Interviewer: The target is thioredoxin from Bacillales: MKELQENELESIKDDVYLLYLYTPFCGTCQLAAKMLSVAEEMLPGVAFYKNNVNYSPVFAKAFQIESVPCFLLFKDGKLVEKGYAFRSVSYLYELIKQKTSETSSM

The starting antibody Fv is: VH: QVQLVQSGAEVKKPGASVKVSCKASGYTFTRSQMNWMRQAPGQGLEWMGWILVVLRRKKYADKFQGRVTFTLDTSISTAYMELSRLRSDDTAVYYCARMIFMEEDYLDYWGQGTLVTVSS VL: DVVMTQSPLSLPVTLGQPASISCRSSQSVDPSDPTNQFHWYLQKPGQSPQLLIYKVSNRFSGVPDRFSGSGSGTDFTLKISRVEAEDVGVYYCMQDRKGRNTFGQGTKLEIK

Designer: Every structure and binding verdict here comes from prediction, not measurement.

Interviewer: Numbering each chain sequentially, is VH R31Y + VH F101V likely to hurt the interaction?

Designer: Yes, it is predicted to hurt. In the starting design, VH Arg31 in CDR-H1 rests against target Ala62, and VH Phe101 in CDR-H3 meets target Phe63. The variant cannot be placed reliably on the target, so its contacts are unknown, and this step cannot divide the blame. The starting design remains the current lead.

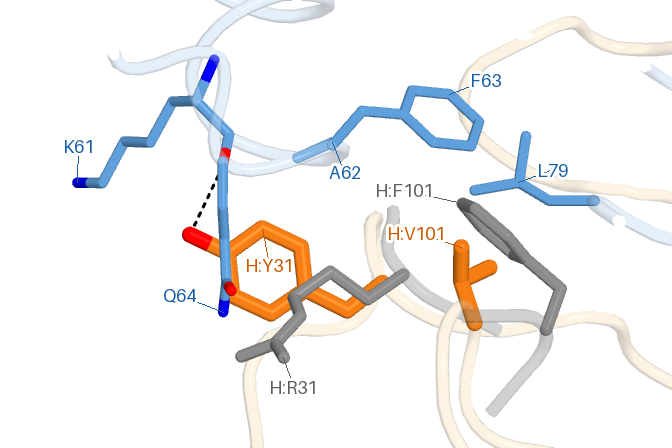
VH R31Y + VH F101V near target Lys61, Ala62, Phe63, Gln64 and Leu79, with old side chains gray, new ones orange and target residues blue. The close-ups each come from a single predicted structure, whose polar contacts are dashed; the text counts only contacts that most of the models share.

Interviewer: What would you expect from VH R31Q + VL D96S?

Designer: Expect weaker binding. Glutamine shortens and neutralizes the side chain beside target Ala62, while serine removes the charge that lets VL Asp96 in CDR-L3 form a salt bridge with target Lys78. Either could matter, but there is no dependable model of the new complex. Neither change is kept.

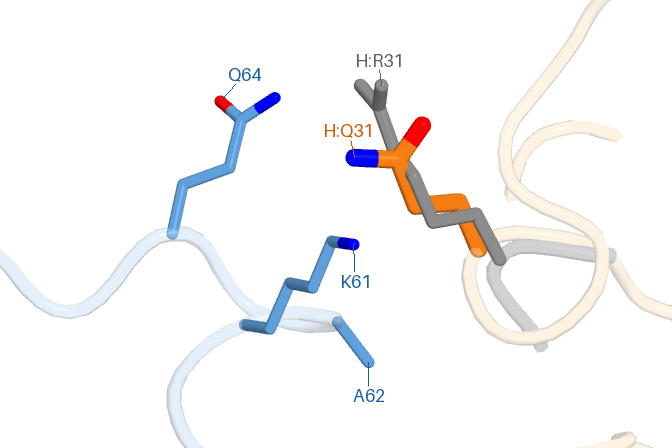
VH R31Q beside target Lys61, Ala62 and Gln64.

Interviewer: Is VH R31Y alone harmful or helpful?

Designer: Harmful, by the prediction, so it is dropped. A rigid ring may fit beside target Ala62 less easily than the flexible, charged arginine does. That is an inference, since the variant's position on the target is uncertain.

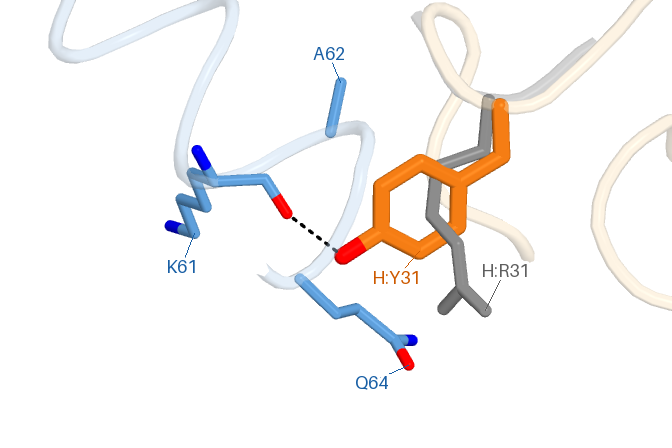
VH R31Y beside target Lys61, Ala62 and Gln64.

Interviewer: Is VH D105E + VL Q37F likely to hurt binding?

Designer: No, it is predicted to help. VH Asp105 in CDR-H3 only grazes target Lys78, whereas glutamate, one methylene longer, lies against it and forms a salt bridge. VL Gln37 in CDR-L1 has no lasting contact, but phenylalanine there reaches the same lysine. VH Met99 loses its own contact with it.

Lysine has a charged tip on a hydrocarbon stem, so an acid and a nonpolar ring plausibly suit it together. Neither change can take the credit alone. This variant becomes the current lead.

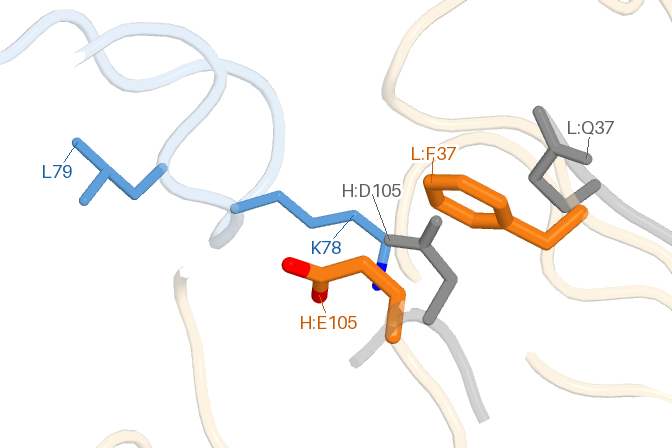
VH D105E + VL Q37F with target Lys78 and Leu79.

Interviewer: What should happen with VH K58R?

Designer: Expect roughly unchanged binding. Neither lysine nor arginine at this CDR-H2 position holds a consistent contact with the target, and the charge is the same. Elsewhere, VL Asp30 loses its hydrogen bond to target Thr103 at no evident cost. The current lead keeps its lysine.

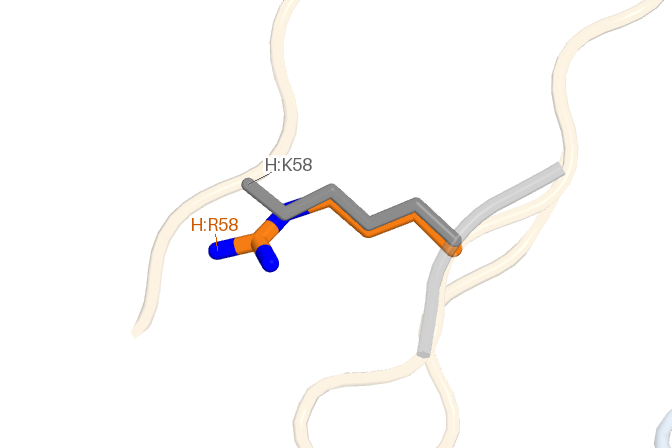
VH K58R, with no target residue close enough to draw.

Interviewer: Does VH T30L + VH R31Y harm or help the complex?

Designer: It harms predicted binding greatly. VH Thr30 just brushes target Val58 and Ala62, while VH Arg31 lies against target Ala62 and Gln64. The variant has no trustworthy placement. Two bulky neighbors may crowd this part of CDR-H1, but the leucine's share is not isolated. Both are discarded.

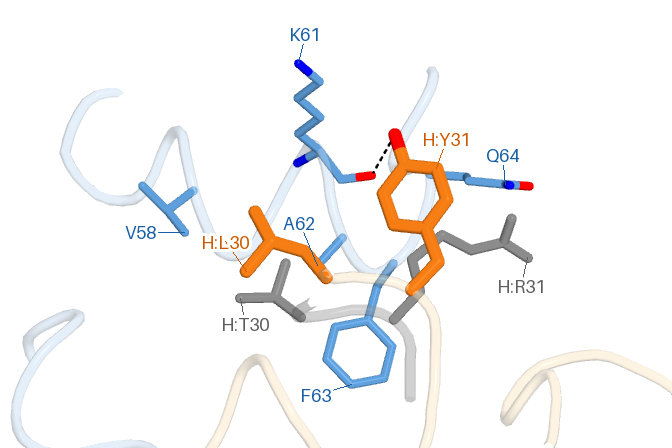
VH T30L + VH R31Y near target Val58, Lys61, Ala62, Phe63 and Gln64.

Interviewer: Would VH R57S hurt the interaction?

Designer: No, the prediction is that it helps. VH Arg57 in CDR-H2 makes a hydrogen bond to the backbone of target Asp14 and a salt bridge with target Asp15. Serine keeps neither, but VH Lys59 takes over the pairing with that Asp15. VH Glu105 also loses its salt bridge to target Lys78.

These contacts alone do not explain a gain. Perhaps the smaller residue lets the loop settle more comfortably while its neighbor supplies the charge. The serine variant becomes the current lead.

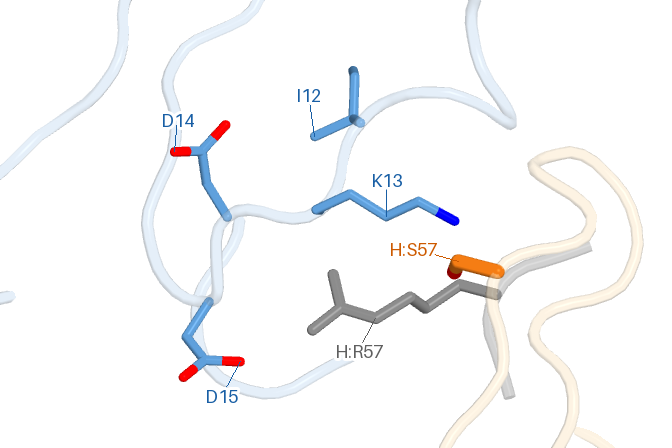
VH R57S beside target Ile12, Lys13, Asp14 and Asp15.

Interviewer: What would you expect from VL D33N + VL K98R?

Designer: Expect much weaker binding. VL Asp33 forms a salt bridge with target Lys75, while neutral asparagine instead hydrogen-bonds to the backbone of target Ser101. VL Lys98 hardly reaches target Asp76 and Met106, and arginine there settles against that aspartate. VH Glu105 also comes away from target Lys78. The lost charge pair is a plausible cause, though the changes are not separated. Neither is carried forward.

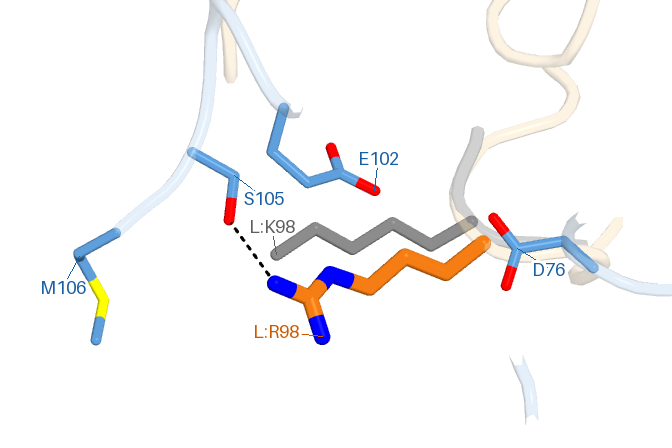
VL K98R with target Asp76, Glu102, Ser105 and Met106.

Interviewer: Is VH W50T + VH L55I harmful or helpful?

Designer: Very harmful, as computed. VH Trp50 covers target Gly77, and VH Leu55 sits among target Leu9, Phe59 and Phe74. Threonine cannot offer a broad ring to lay over glycine, and isoleucine branches closer to the backbone than leucine. Either might spoil the CDR-H2 fit, but no reliable structure emerges to check. The current lead stands.

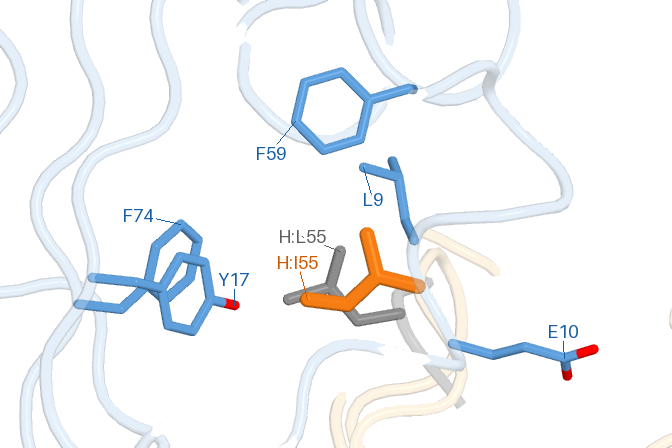
VH L55I near target Leu9, Glu10, Tyr17, Phe59 and Phe74.

Interviewer: On the current lead, is VH R31Y + VH F101V likely to hurt?

Designer: Yes, predicted binding falls. The tyrosine keeps arginine's contact with target Ala62 and adds a hydrogen bond to the backbone of target Lys61. Valine, however, only skims target Phe63 and Leu79, which VH Phe101 presses against. Elsewhere, VH Leu55 gains a backbone hydrogen bond with target Glu10, and VL Pro34 leaves target Lys99.

The new hydrogen bonds may not repay the lost nonpolar contact, although the tyrosine is also unfavorable by itself in the starting design. The pair is set aside.

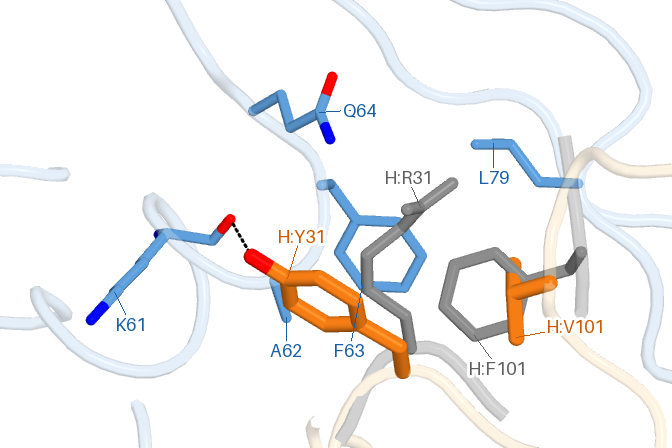
VH R31Y + VH F101V with target Lys61, Ala62, Phe63, Gln64 and Leu79.

Interviewer: What should happen with VH L55P + VH K58R?

Designer: Expect stronger binding. The binder shifts on the target. Where VH Leu55 meets target Leu9, Phe59 and Phe74, proline meets target Ile12, Tyr17 and Phe74. VH Arg58 makes only glancing contact with target Ser11. VH Thr28 and Thr30 now reach target Ala62, and VH Arg31 hydrogen-bonds to its backbone, while VH Val54 gives up target Ala62 and Phe63.

Proline restricts the backbone and offers a compact nonpolar ring, which may favor this new seating. VH K58R alone is about neutral in an earlier step, so proline is the likelier driver. Both changes enter the current lead.

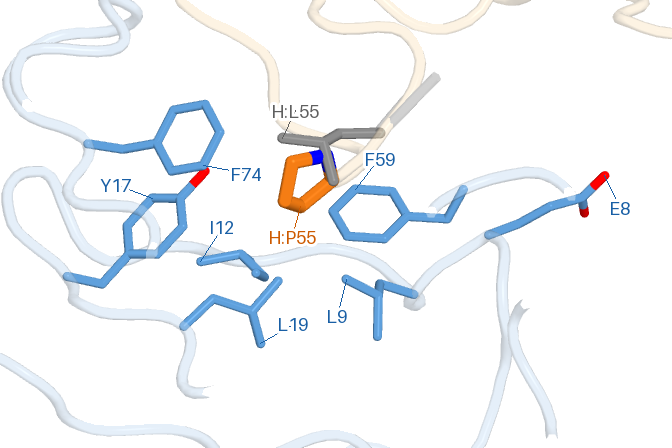
VH L55P among target Glu8, Leu9, Ile12, Tyr17, Leu19, Phe59 and Phe74.

Interviewer: Does VH S57R + VH E105F harm or help?

Designer: It does great harm in the prediction. VH Ser57 lightly touches target Ile12, while VH Glu105 lies along target Lys78 and hydrogen-bonds to the backbone of target Leu79. Both replacements add bulk, and a phenylalanine side chain cannot make that bond. Without a credible bound arrangement, this step leaves the cause open. Neither is adopted.

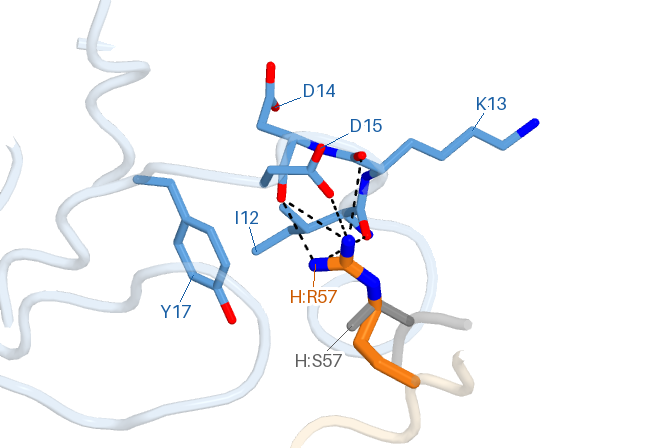
VH S57R near target Ile12, Lys13, Asp14, Asp15 and Tyr17.

Interviewer: Is VH R56F likely to hurt the interaction?

Designer: Yes, it is predicted to hurt badly. VH Arg56 shares a backbone-to-backbone hydrogen bond with target Ile12. Phenylalanine could in principle make that too, so the contact does not explain the loss, and the variant cannot be positioned with confidence. Positive charge may suit a neighborhood containing target Glu8 and Glu10. Arginine stays.

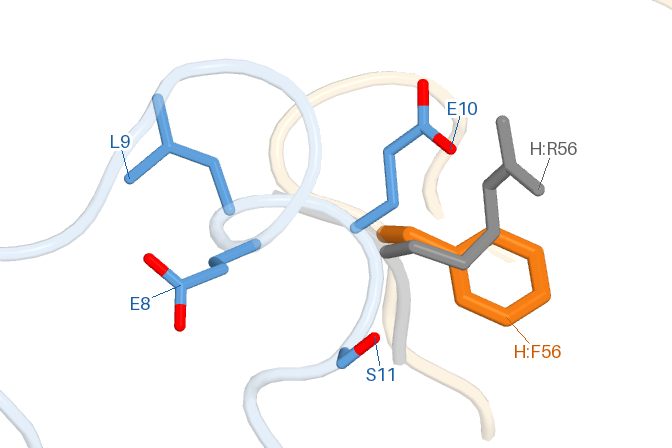
VH R56F beside target Glu8, Leu9, Glu10 and Ser11.

Interviewer: What would you expect from VH E105F alone?

Designer: Expect weaker binding. Phenylalanine still lies against target Lys78 but loses glutamate's hydrogen bond to the backbone of target Leu79. VH Val54 and Pro55 gain contact with target Phe63, and VL Thr35 hydrogen-bonds to target Lys75. However, VH Thr28 and Thr30 leave target Ala62, and VH Arg31 leaves target Phe63. Since glutamate also replaces aspartate in a favorable step, this site seems to want both reach and polarity. Glutamate is retained.

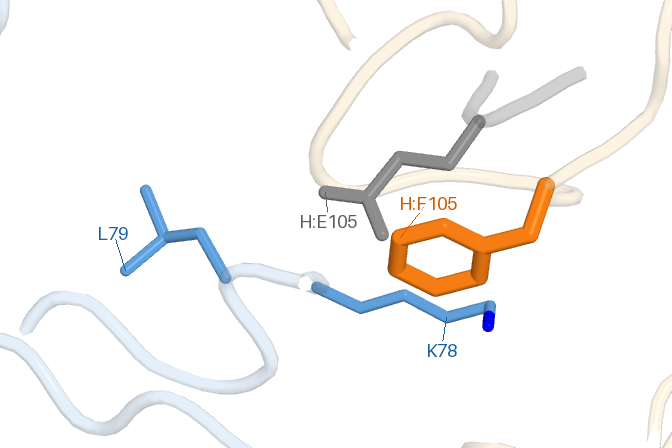
VH E105F with target Lys78 and Leu79.

Interviewer: Is VH S57R by itself harmful or helpful?

Designer: Strongly harmful, by the prediction. Serine only grazes target Ile12, and restoring arginine leaves no convincing bound structure. Together with the earlier gain from VH R57S, this suggests that serine's value lies in taking up little room. The current lead keeps it.

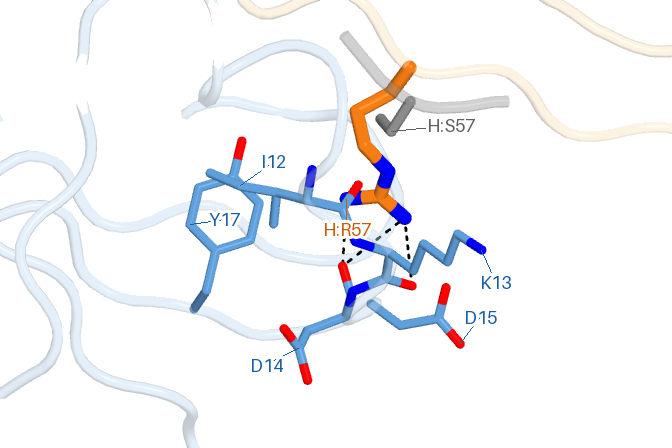
VH S57R beside target Ile12, Lys13, Asp14, Asp15 and Tyr17.

Interviewer: Would VH R56D + VL G99E hurt binding?

Designer: Yes, the computed loss is large. In the current lead, VH Arg56 has its backbone bond to target Ile12, and VL Gly99 in CDR-L3 sits at the fringe of target Asp76 and Lys78. Both changes put negative charge near acidic parts of the target, so repulsion is plausible, as is crowding where glycine gains a side chain. The new complex is too uncertain to tell. Both are dropped.

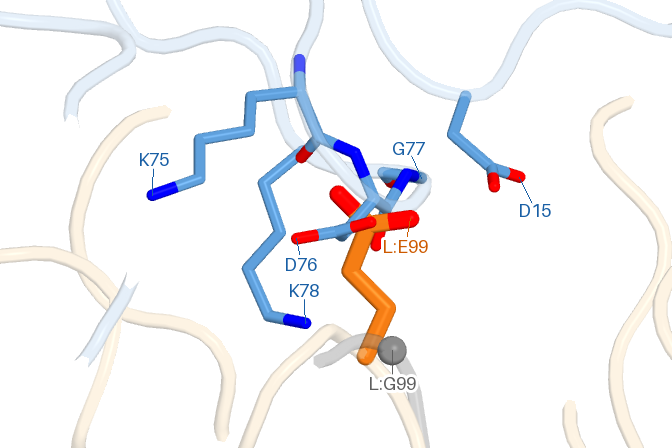
VL G99E laid onto the earlier design's pose, with target Asp15, Lys75, Asp76, Gly77 and Lys78.

Interviewer: What should happen with VH R31S + VL F37W?

Designer: Expect far weaker binding. Serine preserves the hydrogen bond to the backbone of target Ala62 but loses arginine's packing against target Ala62 and Phe63. Tryptophan, despite its size, fails to hold the contact VL Phe37 makes with target Lys78. VH Pro55 gains target Phe59 and Phe63, but VH Thr28 and Thr30 lose target Ala62, and VH Arg56 loses its bond to target Ile12. Both sites lose packing, so either change may contribute. The current lead is unchanged.

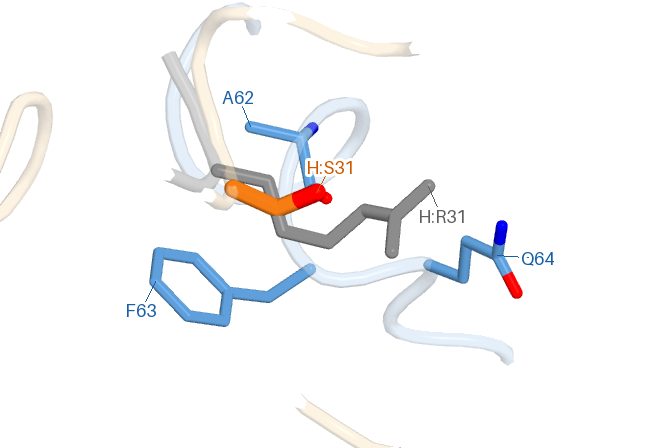
VH R31S beside target Ala62, Phe63 and Gln64.

Interviewer: Is VL P34I harmful or helpful to the complex?

Designer: Very harmful, as modelled. VL Pro34 rests on target Val80, while isoleucine finds no stable partner. Its neighbors let go too: VL Asp33 loses its salt bridge with target Lys75, and VL Thr35 loses target Lys75 and Lys78. New contacts from VH Pro55 to target Phe59 and from the VH Glu105 backbone to target Lys78 do not compensate. Proline probably holds CDR-L1 in a shape that presents several residues at once, and it stays.

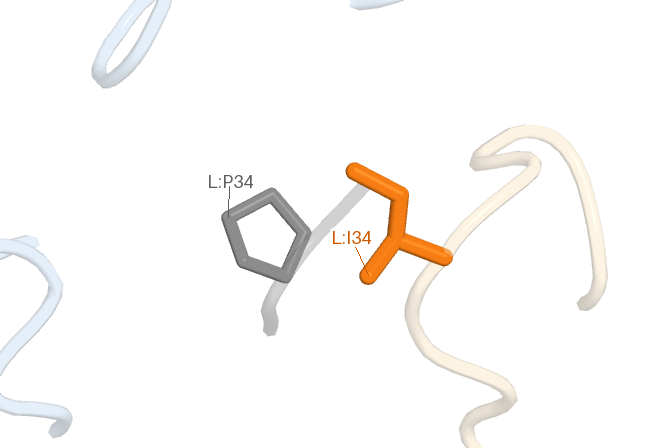
VL P34I with the old binder laid onto the new pose and no target residue close enough to draw.

Interviewer: Which design comes out best overall?

Designer: The one carrying VH L55P + VH R57S + VH K58R + VH D105E + VL Q37F. Its predicted binding is far better than the starting design's, with moderate confidence in the modelled interface.

Its sequence is: VH: QVQLVQSGAEVKKPGASVKVSCKASGYTFTRSQMNWMRQAPGQGLEWMGWILVVPRSRKYADKFQGRVTFTLDTSISTAYMELSRLRSDDTAVYYCARMIFMEEEYLDYWGQGTLVTVSS VL: DVVMTQSPLSLPVTLGQPASISCRSSQSVDPSDPTNFFHWYLQKPGQSPQLLIYKVSNRFSGVPDRFSGSGSGTDFTLKISRVEAEDVGVYYCMQDRKGRNTFGQGTKLEIK

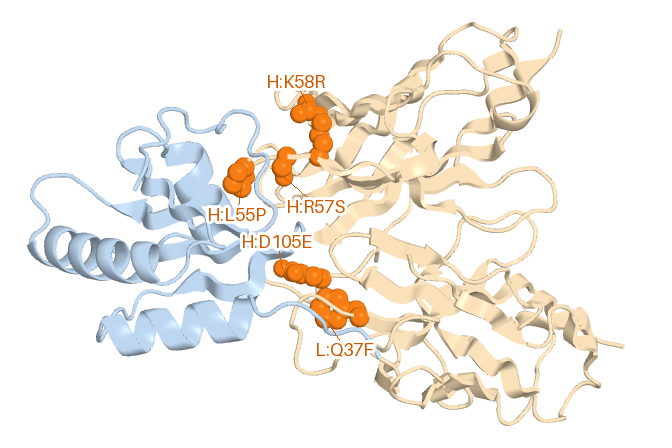
The whole final complex, with the target pale blue, the binder pale orange and side chains that differ from the start as orange spheres.

Interviewer: What does this target want from a binder?

Designer: The predictions favor surrounding target Lys78 with both acidic and nonpolar groups. VL Asp96 pairs with its charge, while VL Phe37 and VH Met99, Phe101 and Glu105 lie against it, the glutamate also bonding to the backbone of target Leu79. Next door, VH Trp50 covers target Gly77 and VH Gln33 bonds to its backbone.

They also favor nonpolar side chains on the target's hydrophobic surface: VH Phe101 and Met102 against target Phe63 and Leu79, and compact VH Pro55 against target Ile12, Tyr17 and Phe74. Arginine is the preferred residue among those tried at VH positions 31 and 56, as is small serine at VH position 57. Around these, VH Lys59 pairs with target Asp15, VL Lys98 with target Glu102, and VL Asp33 with target Lys75, apparently supported by VL Pro34.

The clearest things to avoid, from single changes, are tyrosine at VH position 31, phenylalanine at VH position 56 or 105, arginine at VH position 57 and isoleucine at VL position 34. The predictions also lean against neutralizing VL Asp33 or Asp96, shrinking VH Trp50 or Phe101, enlarging VL Phe37, and adding acids at VH position 56 or VL position 99, though that evidence comes only from paired changes.